The target is a Rap1a immunity protein domain-containing protein from Aestuariivirga.

Target sequence: MIRTSRLLSAALFALAGLAPLPASAGTVTGQQLLSLCTANMWGKGHATEAAECMGYVIGVSDTFNCIESDHGFTWDSGRGVSQPAMVASVVQWLQNHPEALQFEAHRVVGAALQAAFPCK

Starting antibody Fv, numbered sequentially along each chain: VH: EVQLVESGGGLVQPGGSLRLSCVASGFPFRVFNMNWVRQAPGKGLEWLSYINHNGDKIYYADSVKGRFTISRDNAKNSMYLQMNSLRAEDTAVYYCVRISFLLVSSGQFMLFDSWGQGTLVTVSS VL: DIVMTQSPLSLPVTPGEPASISCRSSQSLLSFGFDLLDWYLQKPGQSPQLLIYLASNRASGVPDRFSGSGSGTDFTLKISRVEAEDVGVYYCMQKYSGVTFGQGTRLEIK

Predicted starting complex, target first:
């Protein structure tokens, strides 16, 4: 019979090797966001990806405004900006700032909304 | 200015292979989704393949599925089409096409907003 | 597969006169109130260029003599007064499920 310590060590290494790397809580990257927001009709599940994109952008956009900043970003949330216009601004911003693909997506949303819909 | 320049076309025998290249400039290629479209001589346009900006979503027309492989190298601002098991009906001008998006309240809509000049592939004995 | 059928396939026109090109799809292209149909022009020796998107919207820089209409399965491109620069092949394109082009309509000056 294999010694209990070797079996425990193999099980621990196997569990550690099979466990996904710890994901940062709430860490969607700019690259992942761009993929969701530019999903197309050829792929199965594109409606799900488009909904995830819109939900992410709207969710982040609700956390800051002209009074309460988020990571130094503000935006004019009270001007009746449509949800699709917010998503379009995020896609356009990423396409003008390709270095931001590696950034946390919530910072991308902050920068994009501030650029497109600045406070007075 | 947006530029797309295809290359790698030429004469090839049936059953042969070719690799097409598209070199992009004037825009940040690595954040744009891309297509290949072809046009047989004196004929209409046929969409062939799509690749998204990071290459993790790829689709093919049924006419080329299993024979053609789209890929991209964002470090080189380049997209490729590997064409295997070529047939006479694959004779065409092959275009590299950039996709832009129009997002409206009910969904996402794409536009084929920039086309290269094309490269000719001739499949003949 | 969605089949796109254009008519006529050849359209000789006298300059200054109107032209009309029909495009029919084998199924409705209507999605959430938008018709997923675009029109392209390929001038002689050039790559295709976008003319009309979502059935009726002119692309940037397209003259107002071009107009698109129709919905569902039946679409029309109209040129109110054909000019010599309008010569080329016109394609409709569906983007409802994948992408399919019509056969093309060659517009020529007679």
């Amino acid at each position: 019979m294999i010694r209990t310590s070797r079996l425990l060590s193999a099980a621990l290494f196997a569990l550690a090797g099979l466990a996904p790397l710890p994901a940062s809580a709430g860490t969607v990257t700019g690259q992942q966001l761009l993929s969701l927001c530019t999903a197309n009709m050829w792929g199965k599940g594109h409606a799900t990806e488009a909904a995830e994109c819109m939900g992410y952008v709207i969710g982040v956009s609700d956390t800051f405004n002209c009074i309460e900043s988020d990571h130094g970003f503000t935006w004019d949330s009270g001007r009746g900006v449509s949800q699709p216009a917010m998503v379009a601004s995020v896609v356009q911003w990423l396409q003008n700032h390709p270095e931001a693909l590696q950034f946390e997506a919530h910072r991308v949303v902050g920068a994009a909304l501030q650029a497109a819909f600045p406070c007075k | 200015e947006v530029q797309l320049v295809e290359s790698g076309g030429g004469l090839v025998q049936p059953g042969g292979s070719l690799r097409l290249s598209c070199v992009a400039s004037g825009f940040p290629f690595r954040v744009f989704n891309m297509n290949w479209v072809r046009q047989a001589p004196g004929k209409g346009l046929e969409w062939l393949s799509y690749i998204n900006h990071n290459g993790d979503k790829i689709y093919y027309a049924d006419s080329v599925k299993g024979r053609f492989t789209i890929s991209r190298d964002n470090a080189k601002n380049s997209m490729y089409l590997q064409m295997n098991s070529l047939r006479a009906e694959d004779t065409a001008v092959y275009y590299c096409v950039r996709i832009s998006f129009l997002l409206v309240s009910s969904g996402q809509f794409m536009l084929f907003d920039s086309w290269g000049q094309g490269t000719l592939v001739t499949v003949s004995s | 597969d969605i089949v796109m059928t254009q008519s006529p396939l050849s359209l000789p026109v006298t300059p200054g006169e109107p032209a009309s090109i029909s495009c029919r799809s084998s199924q409705s292209l209507l999605s959430f109130g938008f018709d997923l149909l675009d029109w392209y022009l390929q001038k002689p020796g050039q790559s295709p260029q976008l003319l009309i998107y979502l059935a009726s919207n002119r692309a940037s820089g397209v003259p107002d003599r071009f107009s698109g209409s129709g919905s569902g399965t039946d679409f029309t491109l109209k040129i109110s007064r054909v000019e010599a620069e309008d010569v080329g092949v016109y394609y409709c394109m569906q983007k409802y499920s994948g992408v399919t082009f019509g056969q093309g309509t060659r517009l020529e000056i007679k």

All structures here are computed, and the effects on binding are predictions that have not been tested experimentally.

## Step 1: Heavy His53

The heavy histidine 53 to threonine variant looks, in prediction, like a worse binder than the template, which for now is the starting design. In CDR-H2, His53 rests against target Gln31 and Leu34 and hydrogen-bonds to target Ser35. Threonine may be too short to do the same, though the mutant has no reliable pose to confirm this.

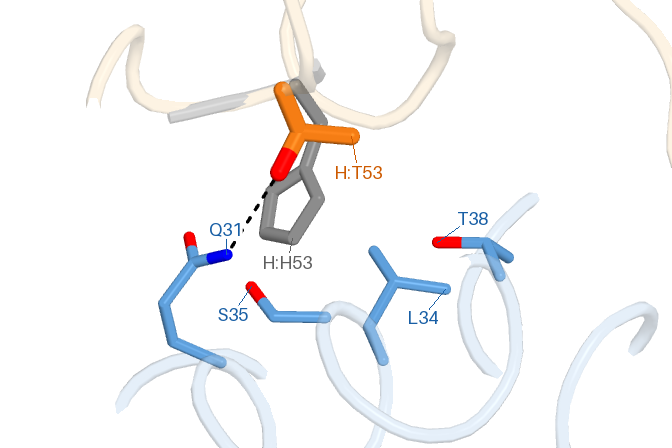
Heavy histidine 53 (gray) to threonine (orange), with target Gln31, Leu34, Ser35 and Thr38 in blue. Dashes in these pictures mark polar contacts in a single prediction; the description keeps to bonds found in a majority of the models.

## Step 2: Light Tyr96

Light tyrosine 96 to threonine is expected to leave affinity about where it was. Either residue at this CDR-L3 position only grazes target Met41, so the ring probably contributes little. The template keeps tyrosine.

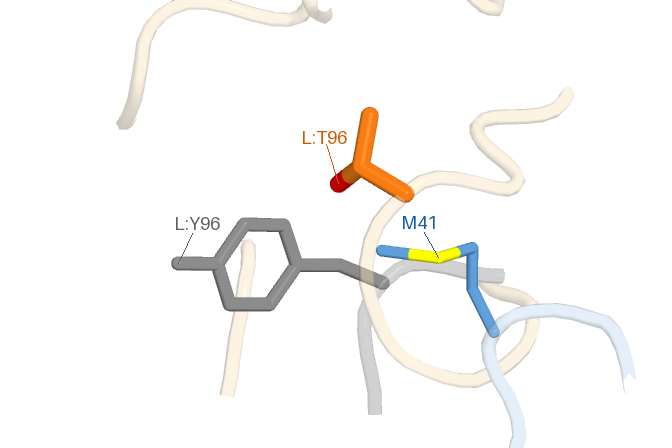
Light tyrosine 96 to threonine, with target Met41.

## Step 3: Heavy Arg30

For this binder, heavy arginine 30 to phenylalanine greatly hinders predicted binding. Arg30, in CDR-H1, lies against target Pro98 and hydrogen-bonds to its backbone. A phenyl ring cannot donate that bond, which may explain the loss, but the mutant's placement is uncertain.

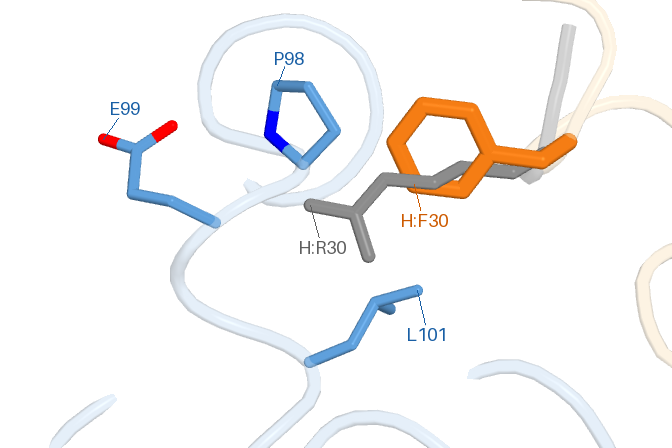
Heavy arginine 30 to phenylalanine, with target Pro98, Glu99 and Leu101.

## Step 4: Heavy Asp56

Change heavy aspartate 56 to tyrosine and the modeled binder ends up weaker. This CDR-H2 aspartate only brushes target Ser35, and the mutant gives no dependable pose, so the contacts don't explain the drop.

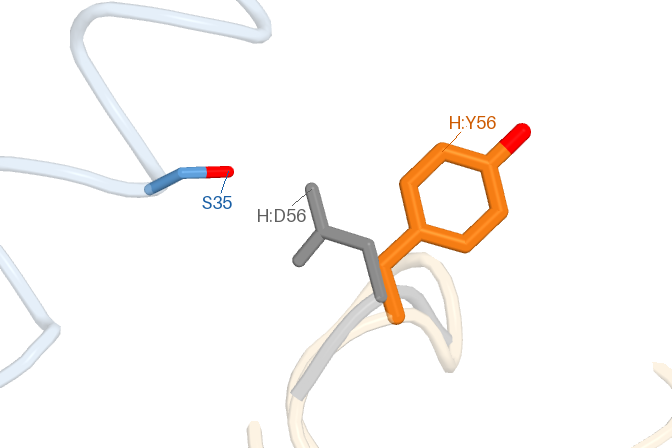
Heavy aspartate 56 to tyrosine, with target Ser35.

## Step 5: Heavy Leu103

The heavy leucine 103 to arginine variant is predicted to bind far worse. Leu103 in CDR-H3 sits against Ala88 on a target helix. The mutant cannot be placed with confidence, but burying a charge against that nonpolar surface would plausibly be costly.

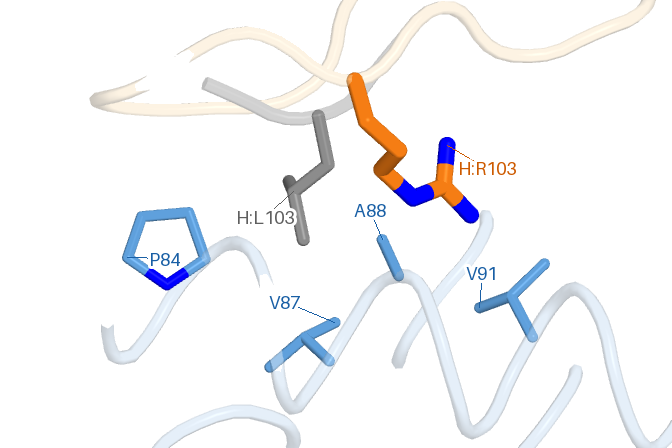
Heavy leucine 103 to arginine, with target Pro84, Val87, Ala88 and Val91.

## Step 6: Heavy His53

As modeled, the heavy histidine 53 to asparagine variant looks like a poorer binder than the template. Asparagine can mimic some of histidine's hydrogen bonding but has no ring to lay against target Gln31 and Leu34. Polarity alone seems insufficient, although the new pose is unresolved.

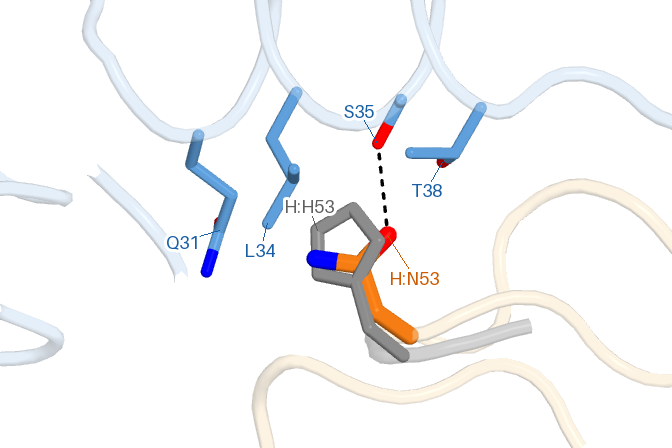
Heavy histidine 53 to asparagine, with target Gln31, Leu34 and Ser35.

## Step 7: Heavy Asp56

Heavy aspartate 56 to glutamate is expected to leave affinity essentially intact. The faint contact with target Ser35 disappears, while heavy Gln108 picks up packing against target Val91. Set beside the tyrosine result, this suggests that keeping the charge or avoiding bulk matters more than touching the target. Aspartate stays.

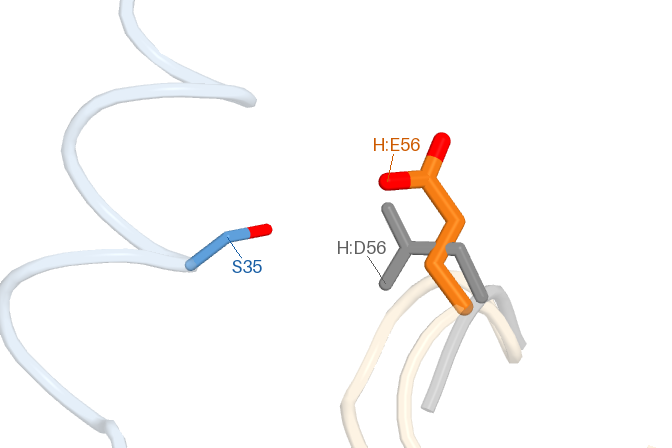
Heavy aspartate 56 to glutamate, with target Ser35.

## Step 8: Heavy Phe32

Heavy phenylalanine 32 to asparagine hinders computed binding. The CDR-H1 ring leans on target Gln95, and a small amide probably cannot replace its broad packing surface. No trustworthy pose emerges for the mutant.

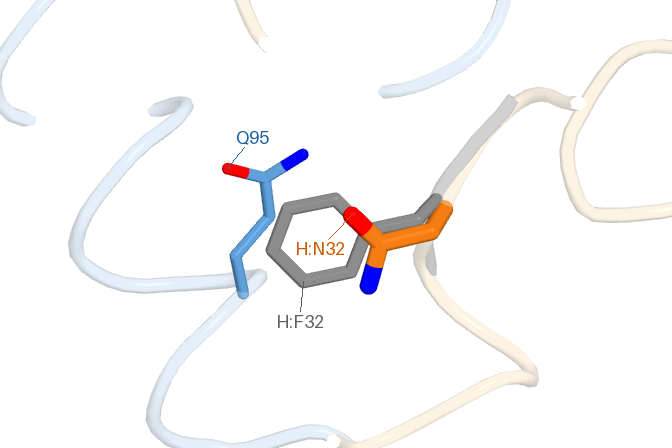
Heavy phenylalanine 32 to asparagine, with target Gln95.

## Step 9: Heavy His53

Mutate heavy histidine 53 to methionine and the binder comes out weaker in prediction. Methionine could pack against target Leu34 but is a poor hydrogen-bond partner for target Ser35. Its pose is uncertain, but together with threonine and asparagine it suggests that this site favors histidine's combination of ring and polarity.

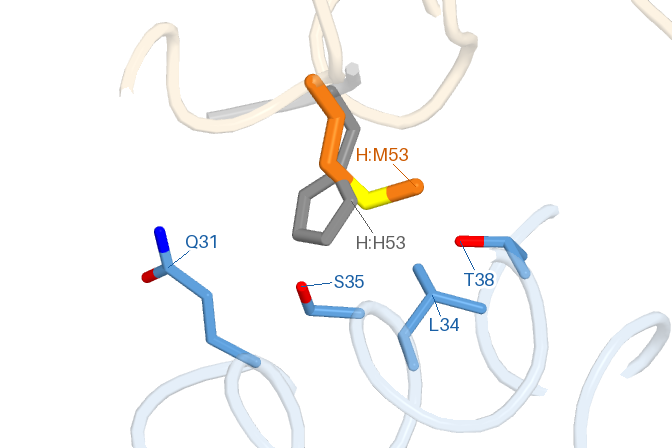
Heavy histidine 53 to methionine, with target Gln31, Leu34 and Ser35.

## Step 10: Heavy Arg30

The heavy arginine 30 to tyrosine variant is expected to bind much worse. Like phenylalanine, it yields no convincing pose. A hydroxyl on a rigid ring apparently cannot stand in for arginine's flexible reach to the backbone of target Pro98. The template is still the starting design.

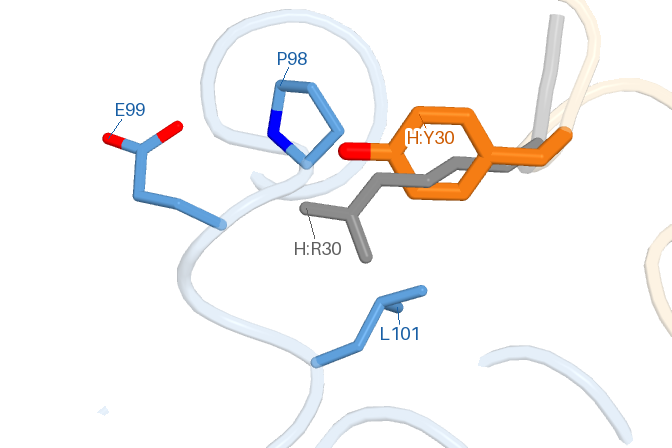
Heavy arginine 30 to tyrosine, with target Pro98, Glu99 and Leu101.

## Step 11: Light Ser31

The light serine 31 to aspartate variant looks, as computed, like a far better binder than the template. The CDR-L1 serine has no consistent target contact, and aspartate only skims target Gly43, but the whole pose shifts.

Heavy Tyr50 moves from target Trp42 to Met41, heavy Trp47 also reaches that methionine, and heavy Gln108 meets target Cys37. Light Val99 leaves target Trp42, and heavy His53 loses its bond to the backbone of target Ser35.

The gain may come from this reseating on the target loop, since the aspartate's own contact hardly accounts for it. Attraction to nearby target Lys44 is conceivable, but no salt bridge is seen. This variant becomes the template.

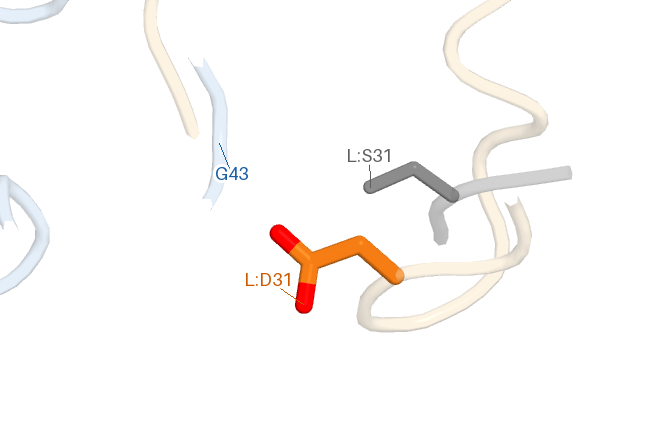
Light serine 31 to aspartate, with target Gly43.

## Step 12: Heavy Arg30 and Asn35, light Lys95

Heavy arginine 30 to methionine, heavy asparagine 35 to phenylalanine and light lysine 95 to tyrosine are together expected to lower affinity. Heavy Met30 still touches target Pro98 but loses the hydrogen bond. Heavy position 35, in CDR-H1, trades a glancing contact with target Met41 for packing against Trp42. Light position 95, in CDR-L3, gives up a backbone-to-backbone bond with target Gly43 and rests on Met41.

The pose shifts too, undoing the packing that heavy Trp47, Tyr50 and Gln108 gained in step 11. New nonpolar contacts, including heavy Phe101 against target Val91, seem not to repay these losses. No single mutation can be blamed, and none is kept.

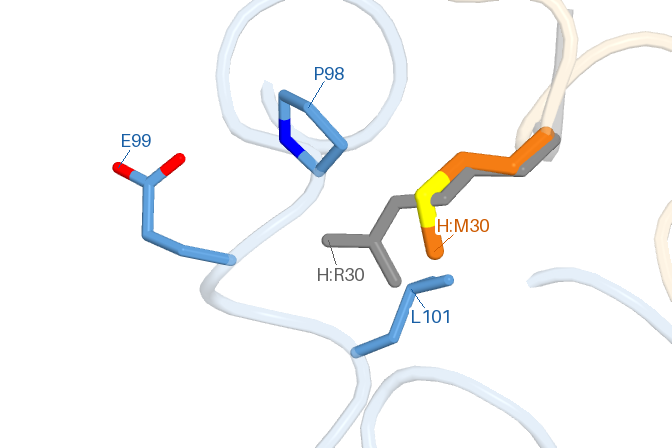
Heavy arginine 30 to methionine, with target Pro98, Glu99 and Leu101.

## Step 13: Heavy Val31, Phe32 and Phe101

Combining heavy valine 31 to alanine, phenylalanine 32 to tryptophan and phenylalanine 101 to tyrosine helps predicted binding. In CDR-H1, Ala31 sheds valine's contacts with target Leu34, Pro98 and Leu101 but keeps its packing and backbone hydrogen bond with target Gln95. Heavy Trp32 maintains an aromatic face against that glutamine.

In CDR-H3, Tyr101 stops packing against target Asn40 but stays on Thr38 and bonds to its backbone, presumably through the new hydroxyl. Heavy Gln108 also gains bonds to the backbone of target Leu36, Ala39 and Asn40. Better pairing with exposed backbone is a plausible explanation, though the mutations' separate shares are unknown. All three enter the template.

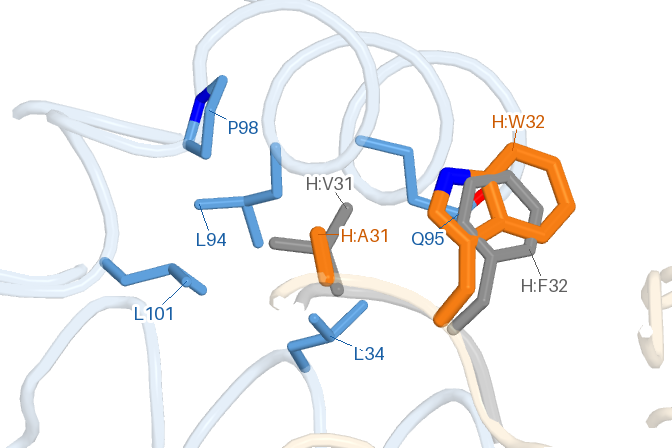
Heavy valine 31 to alanine and phenylalanine 32 to tryptophan, with target Leu34, Gln95, Pro98 and Leu101.

## Step 14: Heavy Leu103

Change heavy leucine 103 to tyrosine and the modeled binder ends up stronger. In this template, leucine already touches target Val87, Ala88 and Val91. Tyrosine keeps those contacts, extends to target Pro84 and Cys37, and hydrogen-bonds to the cysteine's backbone. Elsewhere, heavy Tyr101 bonds to the backbone of target Asn40, and heavy Trp47 regains target Met41, a contact lost in step 13.

The ring likely suits the nonpolar helix face while presenting a polar tip without arginine's charge. The mutation is carried forward.

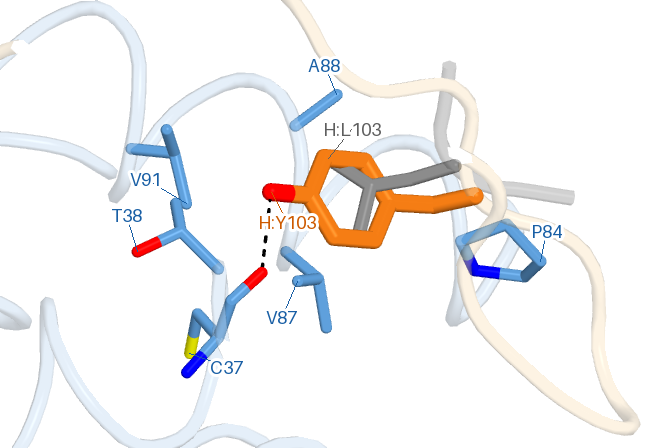
Heavy leucine 103 to tyrosine, with target Cys37, Pro84, Val87, Ala88 and Val91.

## Step 15: Heavy Tyr101, Tyr103 and Met110

The variant with heavy tyrosine 101 to phenylalanine, tyrosine 103 to isoleucine and methionine 110 to lysine is predicted to bind far worse. The tyrosines' bonds to the backbone of target Cys37, Thr38 and Asn40 vanish, and heavy Ile103 reaches only target Ala88. Position 110, also in CDR-H3, switches from target Met41 to Trp42, while heavy Trp47 and Tyr59 lose that methionine too.

Missing hydroxyls, reduced packing and a charge beside hydrophobic residues could all contribute, and this step cannot separate them. The template is unchanged.

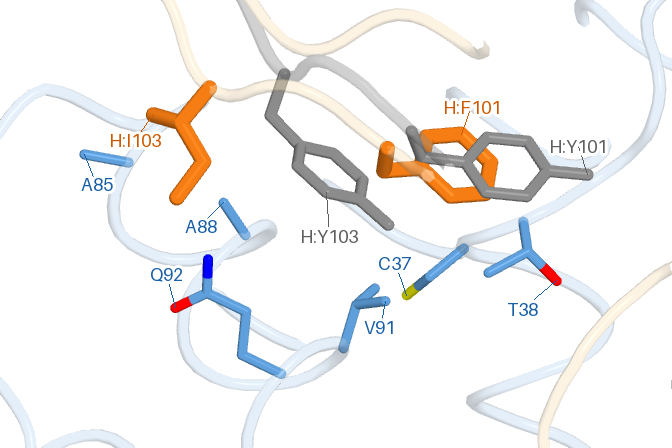
Heavy tyrosine 103 to isoleucine and tyrosine 101 to phenylalanine, with the old binder overlaid on the new pose beside target Cys37, Thr38, Ala88 and Val91.

## Step 16: Light Tyr96

The light tyrosine 96 to phenylalanine variant looks, in prediction, like neither a better nor a worse binder than the template. Its bond to target Gly43 runs between backbones, so it survives removal of the hydroxyl. Added packing against target Lys44 brings no evident benefit, and tyrosine stays.

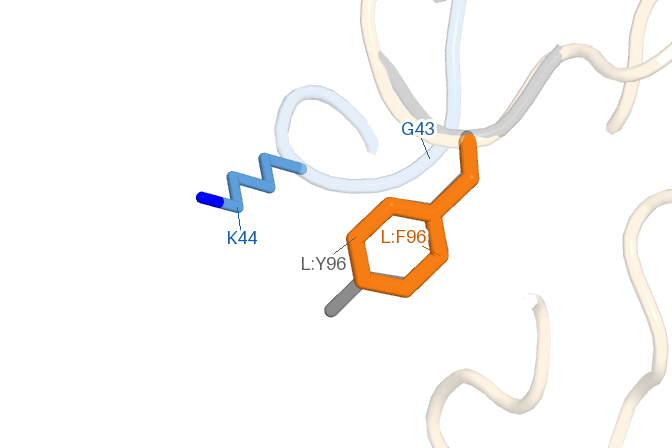
Light tyrosine 96 to phenylalanine, with target Gly43 and Lys44.

## What the predictions favor

The best design is the template from step 14, predicted to bind far better than the start. It carries light Asp31 and heavy Ala31, Trp32, Tyr101 and Tyr103.

Final sequence: VH: EVQLVESGGGLVQPGGSLRLSCVASGFPFRAWNMNWVRQAPGKGLEWLSYINHNGDKIYYADSVKGRFTISRDNAKNSMYLQMNSLRAEDTAVYYCVRISYLYVSSGQFMLFDSWGQGTLVTVSS VL: DIVMTQSPLSLPVTPGEPASISCRSSQSLLDFGFDLLDWYLQKPGQSPQLLIYLASNRASGVPDRFSGSGSGTDFTLKISRVEAEDVGVYYCMQKYSGVTFGQGTRLEIK

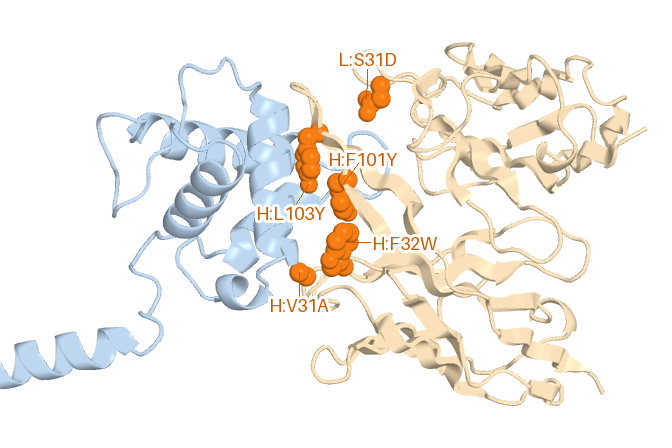
The final complex, with the target pale blue, the binder pale orange and side chains that differ from the start as orange spheres.

The predictions favor a CDR-H3 that combines packing with hydrogen bonds to the target backbone from Leu36 to Asn40. Heavy Tyr101, Tyr103 and Gln108 supply these, with Tyr103 also covering the nonpolar helix face. Target Met41 is best surrounded by aromatic or hydrophobic side chains, here heavy Trp47, Tyr50, Tyr59, Met110 and Phe112. Aspartate is favored at light 31, where in the final model it bonds to the backbone of target Lys44.

They also favor keeping heavy Arg30 at target Pro98, heavy His53 at target Ser35, and an aromatic residue at heavy 32 against target Gln95. Light 96 tolerates the changes tried, and heavy 56 accepts either acid. On the heavy chain, they argue against aromatics at 30, asparagine at 32, tyrosine at 56 and arginine at 103, and against combinations that give up hydrogen bonds to the target's backbone.